User: How does the starting design sit on its target, a putative quinol monooxygenase from Bacillaceae?

Target: MHMVHVAIHVKEEFITPFKEAIKENASHSIQEEGVIAFDVLQDQEDNKRFTLVEIYKTPQDQKRHRETDHFLRFKSVIPQMLAEPYTIQTFDRIFSGIPRT

Starting binder: MTRKELLIEVDKLEERIDLAIQEVEKKKGEKASLKYLFMYYEAAAIFLAISEGEDLKPLEKKFEKLRKKFDKAYEAYKEAVKR

This is the structural model for those sequences.
Amino acid sequence: MHMVHVAIHVKEEFITPFKEAIKENASHSIQEEGVIAFDVLQDQEDNKRFTLVEIYKTPQDQKRHRETDHFLRFKSVIPQMLAEPYTIQTFDRIFSGIPRT
Amino acid sequence: MTRKELLIEVDKLEERIDLAIQEVEKKKGEKASLKYLFMYYEAAAIFLAISEGEDLKPLEKKFEKLRKKFDKAYEAYKEAVKR
């Protein structure tokens, strides 16, 4: 599994439009064969900060995601919304727990 | 190169620039990363122009110029930190 966190910091006036854009991208992304999870998180203490938690079957599936029409559309509209460039981190999952089994 | 293919290539370059911003900021501080931030926004502007249907030939040329500028700056940075 290929684990990715994307940290996004938006301008105050673009919080609402960004939430609409990312929900549209996320709703299409979860339909991709290689996407296991695509969570959009908003920071509770700073509502301008978001974290995407993306899980792909393979690193190649993340590359395929970035070639999709919905990703490219999302990327074309968000640059004016960002307070700074987004950042990407990749992780190894050293534990995965689901309560009850 | 098709319009979609060019969008994908610009996005790949933007990702390389973003990673360079993070690395340079960590190693040399925010001031040193500033030139890469300007290249990042230049890439974003090219991406938007392609998405809006502007003529591809000039945009391919802008993309190639930006890619070369980034490669030169980043290679110089890598050589400097080797020491």
């Amino acid at each position: 599994m290929h684990m990715v966190h994307v940290a996004i910091h938006v301008k105050e006036e673009f919080i609402t439009p960004f939430k609409e854009a990312i929900k549209e991208n996320a709703s299409h992304s979860i339909q991709e064969e290689g996407v296991i999870a695509f969570d959009v998180l908003q920071d509770q203490e700073d509502n301008k900060r978001f974290t995407l938690v993306e899980i792909y079957k393979t690193p190649q599936d993340q590359k395929r995601h970035r070639e999709t029409d919905h990703f490219l559309r999302f990327k074309s509209v968000i640059p004016q919304m960002l307070a700074e460039p987004y950042t990407i981190q990749t992780f190894d999952r050293i534990f995965s727990g689901i309560p009850r089994t | 190169m098709t319009r979609k293919e060019l969008l994908i290539e610009v996005d790949k370059l933007e990702e390389r620039i973003d990673l360079a911003i993070q690395e340079v900021e960590k190693k040399k501080g925010e001031k040193a990363s500033l030139k890469y931030l300007f290249m990042y926004y230049e890439a974003a502007a090219i991406f938007l122009a392609i998405s809006e249907g502007e003529d591809l030939k000039p945009l391919e040329k802008k993309f190639e110029k930006l890619r070369k500028k980034f490669d030169k700056a980043y290679e110089a940075y890598k050589e400097a930190v080797k020491r």

Model: All structures and binding outcomes here are computed, and none comes from an experiment. The design is an 83-residue helical minibinder. On its first helix, Lys4 forms a salt bridge with target Asp69, Ile8 rests against target Glu67 and Leu72, and Asp11, Glu14 and Glu15 pair with target Arg66 and Lys75. From its second helix, Tyr40 meets target Pro85, while Phe47 and Ser51 lie near target Ser76.

User: Does p.Lys4Asn leave the binder's affinity intact?

Model: No, predicted affinity drops. Lys4 pairs with target Asp69 and leans on Leu72, whereas the variant has no reliable placement. Short, neutral asparagine probably cannot replace that charge pair.

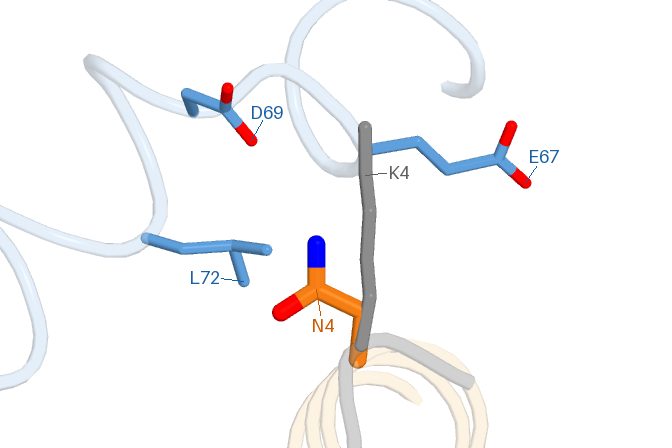
p.Lys4Asn near target Glu67, Asp69 and Leu72, with the old side chain gray, the new one orange and target residues blue. These views use one predicted model apiece and draw its polar contacts as dashes; the text follows the consensus of the predictions, so the two can differ.

User: Can you tell me whether p.Ile8Met damages the interface?

Model: Yes, predicted binding suffers. Ile8 fits against target Glu67 and Leu72, and with methionine the pose becomes uncertain. Both are hydrophobic, so isoleucine's compact, branched shape may be what matters.

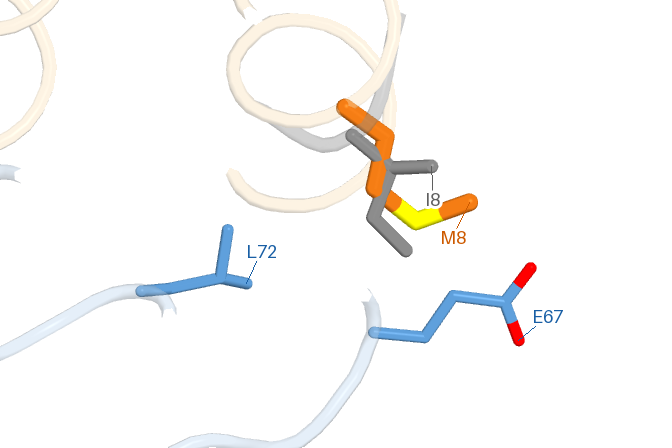
p.Ile8Met beside target Glu67 and Leu72.

User: Does p.Glu15Lys hurt binding?

Model: Yes, it is predicted to hurt badly. Glu15 forms a salt bridge with target Arg66, and no dependable pose emerges with lysine. The charge reversal likely turns attraction into repulsion.

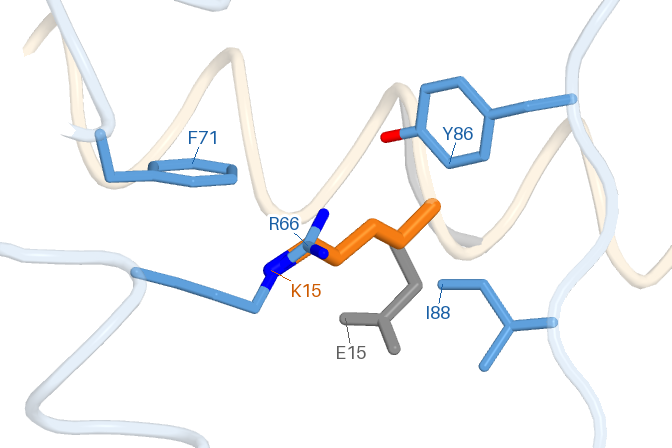
p.Glu15Lys overlaid on the earlier pose, with target Arg66, Phe71, Tyr86 and Ile88.

User: Is p.Glu14Leu likely to gain or lose affinity?

Model: It is expected to lose a great deal. Glu14 pairs with target Lys75, while the leucine variant cannot be placed with confidence. A hydrocarbon side chain presumably leaves that lysine short of a partner.

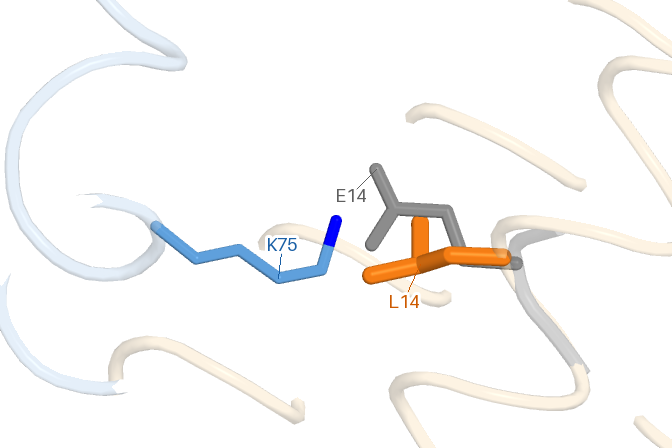
p.Glu14Leu superimposed on the earlier pose, near target Lys75.

User: Is p.Leu37Ile neutral for binding?

Model: Yes, it is predicted to be about neutral, and the baseline stays. Leu37, on the second helix, only grazes target Pro85, and isoleucine makes no lasting contact. There seems little to lose here.

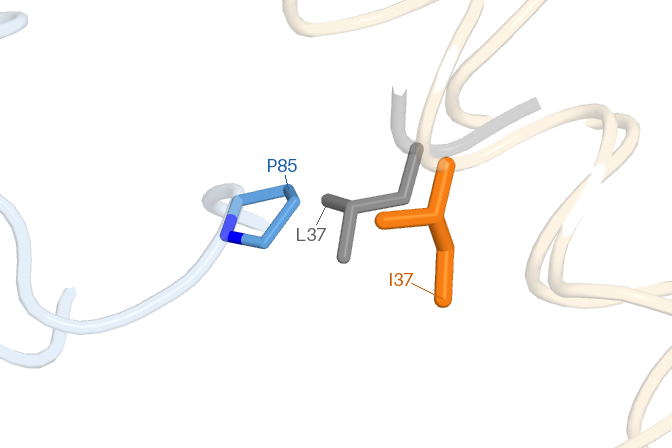
p.Leu37Ile near target Pro85.

User: Does affinity survive p.Phe47Asp?

Model: No, predicted affinity falls sharply. Phe47 lies across target Leu72, Lys75 and Ser76, and aspartate leaves the pose unresolved. Even with a lysine nearby, this patch appears to need a broad nonpolar surface rather than a small charged group.

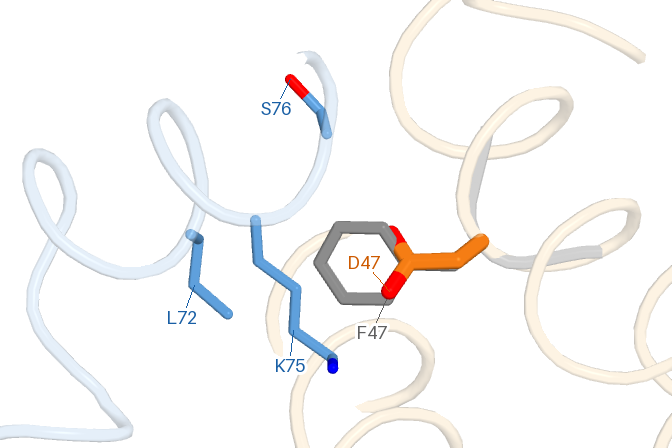
p.Phe47Asp laid over the earlier pose, with target Leu72, Lys75 and Ser76.

User: Would p.Lys4Tyr damage the interface?

Model: Yes, modelled binding suffers, and the placement is again uncertain. Tyrosine could in principle cover target Leu72, but like asparagine it cannot form a salt bridge with Asp69. Both results suggest the positive charge matters.

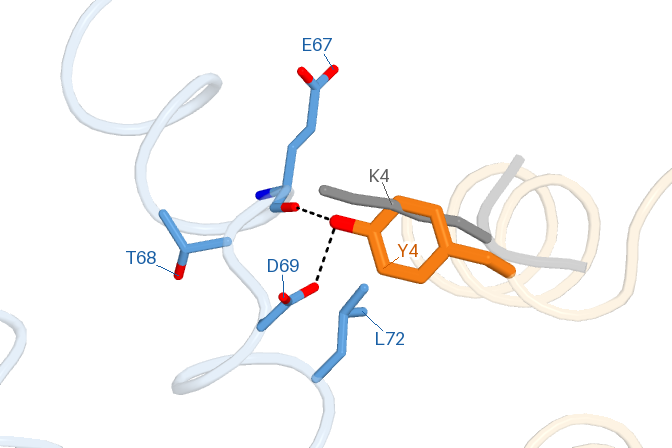
p.Lys4Tyr near target Glu67, Thr68, Asp69 and Leu72.

User: Does p.Tyr40Trp weaken binding?

Model: No, predicted binding is essentially unchanged. Tryptophan keeps tyrosine's contact with target Pro85 and also reaches Tyr86, while binder Glu15 now touches target Ile88. The added contacts bring no clear benefit, so the baseline keeps tyrosine.

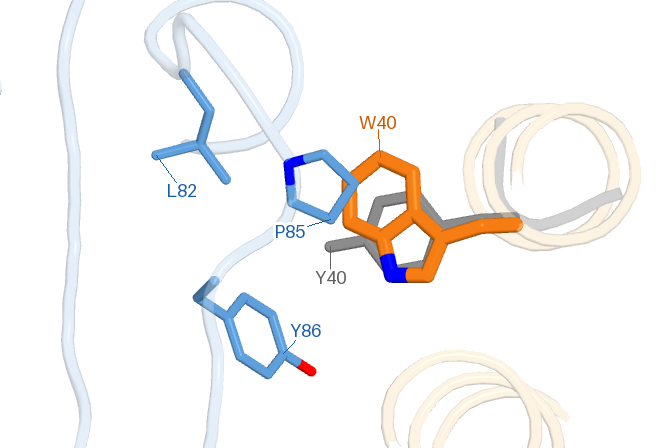
p.Tyr40Trp beside target Leu82, Pro85 and Tyr86.

User: Should p.Lys31Arg gain or lose affinity?

Model: It is predicted to gain, and becomes the baseline. Neither lysine nor arginine at this second-helix position touches the target consistently, so the contacts do not explain the improvement.

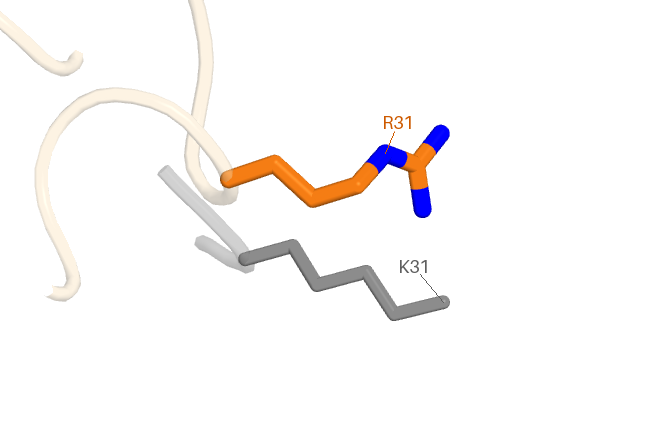
p.Lys31Arg, with no target residue close enough to show.

User: Is p.Asp18Val a neutral change?

Model: No, it brings a large predicted benefit and joins Arg31 in the baseline. Asp18, on the first helix, merely brushes target Tyr86, Thr87 and Ile88, whereas valine settles against Tyr86. Binder Glu14 also gains a hydrogen bond to that tyrosine, and binder Gln22 one to the backbone of target Ile88. Replacing a charge that is costly to bury may let the helix seat more snugly.

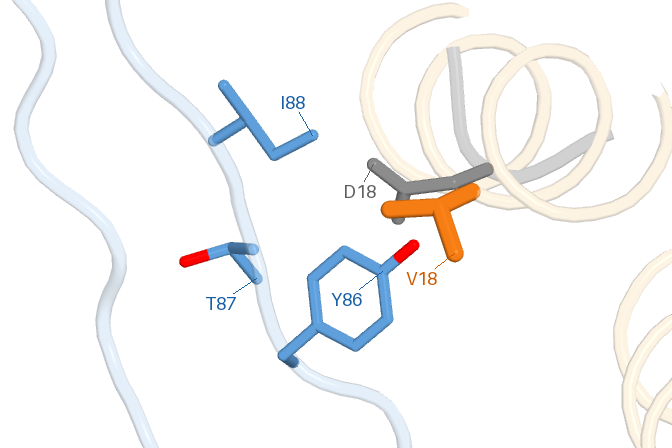
p.Asp18Val beside target Tyr86, Thr87 and Ile88.

User: Does p.Gln22Ile preserve affinity?

Model: No, computed affinity drops from the new baseline. Isoleucine still rests on target Thr87, as glutamine does, but loses the hydrogen bond to the Ile88 backbone. That stretch of strand probably favors a polar partner.

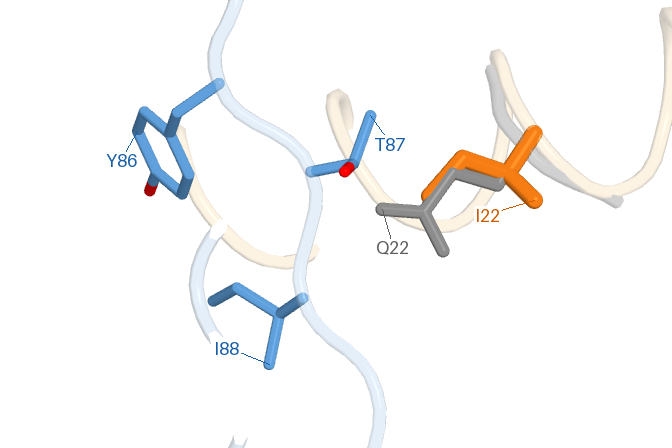
p.Gln22Ile beside target Tyr86, Thr87 and Ile88.

User: Can you say whether the binder mutation p.Arg67Asp harms the interface?

Model: Predicted binding holds, and the baseline stands. Neither residue at this third-helix position keeps contact with the target, which may be why a charge reversal is tolerated.

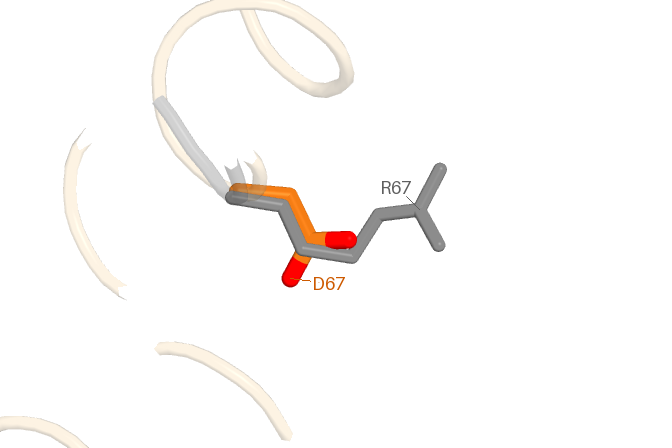
Binder p.Arg67Asp, with no target residue within drawing range.

User: Does p.Glu14Arg hurt binding?

Model: Yes, severely in the prediction, with no trustworthy pose. Baseline Glu14 both pairs with target Lys75 and hydrogen-bonds to Tyr86, and arginine would put like charges together. Taken with the leucine result, this points to a need for an acidic side chain.

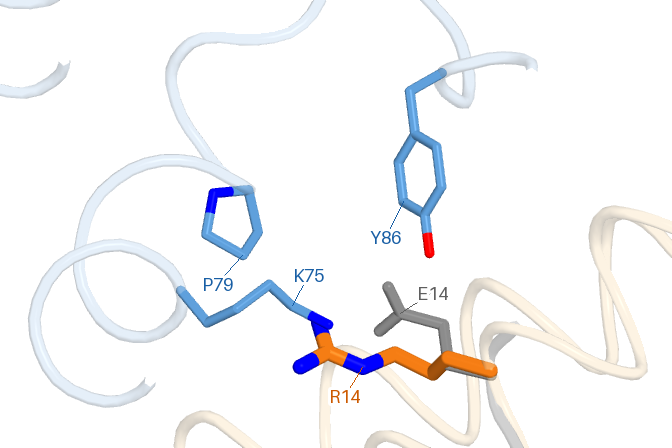
p.Glu14Arg overlaid on the earlier pose, with target Lys75, Pro79 and Tyr86.

User: Assess whether p.Ala44Val gains or loses affinity.

Model: It is expected to gain, and is carried into the baseline. Both residues touch target Pro79 from the second helix, but with valine, binder Leu48 also meets target Ser76 and Pro79. The extra bulk plausibly improves the fit around the proline ring.

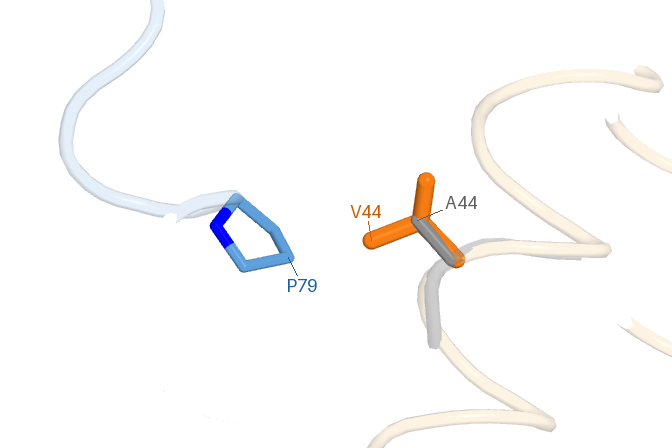
p.Ala44Val against target Pro79.

User: Is p.Arg83Gln neutral as far as binding goes?

Model: Yes, the prediction barely moves, and the mutation is not kept. At the binder's C-terminus, neither side chain has a steady target partner.

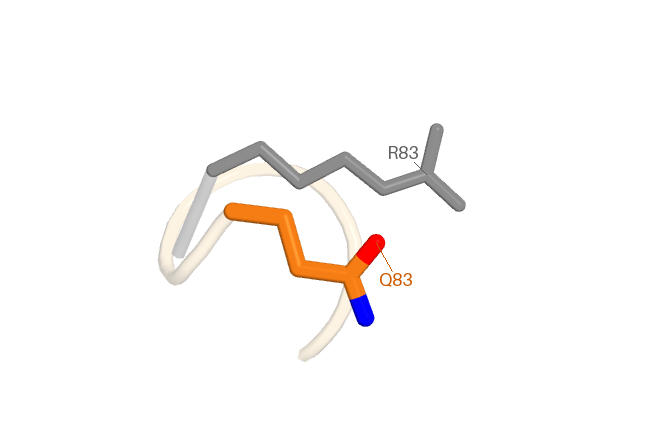
p.Arg83Gln, with no target residue near enough to draw.

User: Does p.Ile50Val leave affinity intact?

Model: Yes, modelled affinity is about the same, so the baseline keeps isoleucine. Neither residue at this second-helix position engages the target steadily. Binder Leu7 picks up a contact with target Leu72, without evident benefit.

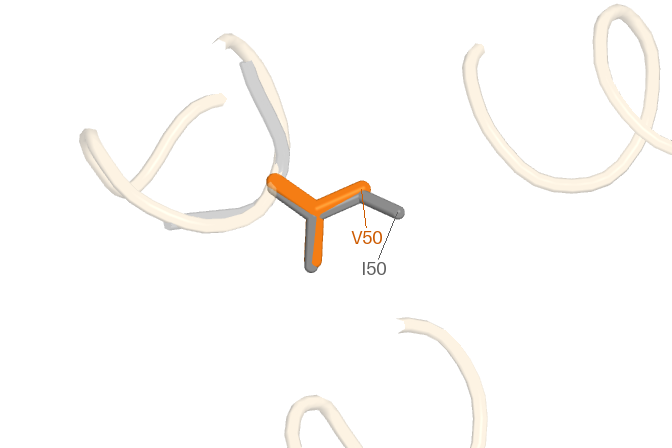
p.Ile50Val, with no target residue close enough to appear.

User: Would p.Asp71Asn damage the interface?

Model: No, binding is expected to hold, and the baseline is unchanged. This third-helix position has no persistent target contact with either residue, so its charge seems dispensable.

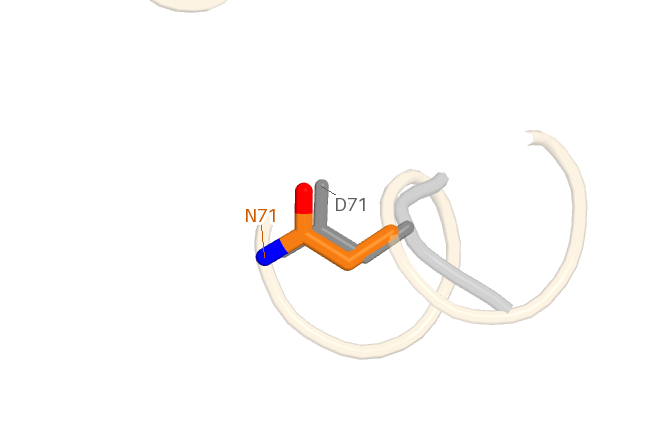
p.Asp71Asn, with no target residue in drawing range.

User: Which design is best overall?

Model: It is p.Asp18Val/Lys31Arg/Ala44Val, which has a confidently modelled interface and is predicted to bind far better than the start.

Final binder: MTRKELLIEVDKLEERIVLAIQEVEKKKGERASLKYLFMYYEAVAIFLAISEGEDLKPLEKKFEKLRKKFDKAYEAYKEAVKR

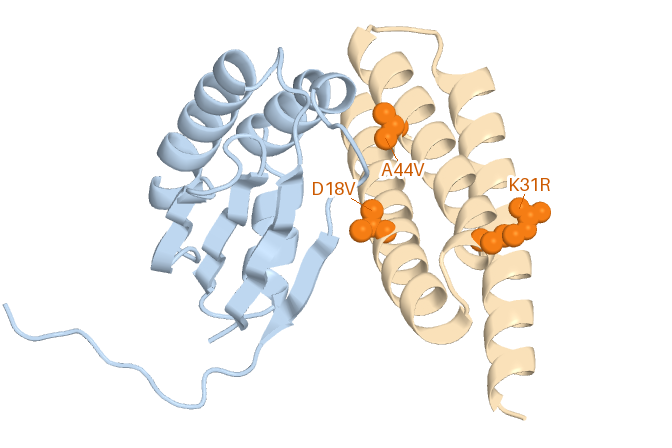
The final complex, with the target pale blue, the binder pale orange and the mutated side chains as orange spheres.

User: What does this target want from a binder?

Model: The predictions favor matched charges along the binder's first helix: lysine at position 4 for target Asp69, and glutamates at 14 and 15 for target Lys75 and Arg66. Binder Asp11 bridges to those same basic residues, though no mutation tests it. On that helix they also favor branched hydrophobic side chains, Ile8 against target Leu72 and Val18 against target Tyr86, with Gln22 hydrogen-bonding to the target's Ile88 backbone.

On the second helix, they favor nonpolar coverage: Phe47 over target Leu72, Lys75 and Ser76, and Val44 with Leu48 around target Pro79. Either tyrosine or tryptophan at binder position 40 suits target Pro85. Binder Arg31 is preferred too, for reasons the contacts leave open.

The changes they disfavor most are removing or reversing the binder's charge at 14, reversing it at 15, and putting aspartate at 47. Losing the charge at 4, the branched shape at 8 or the hydrogen bond at 22 is also best avoided.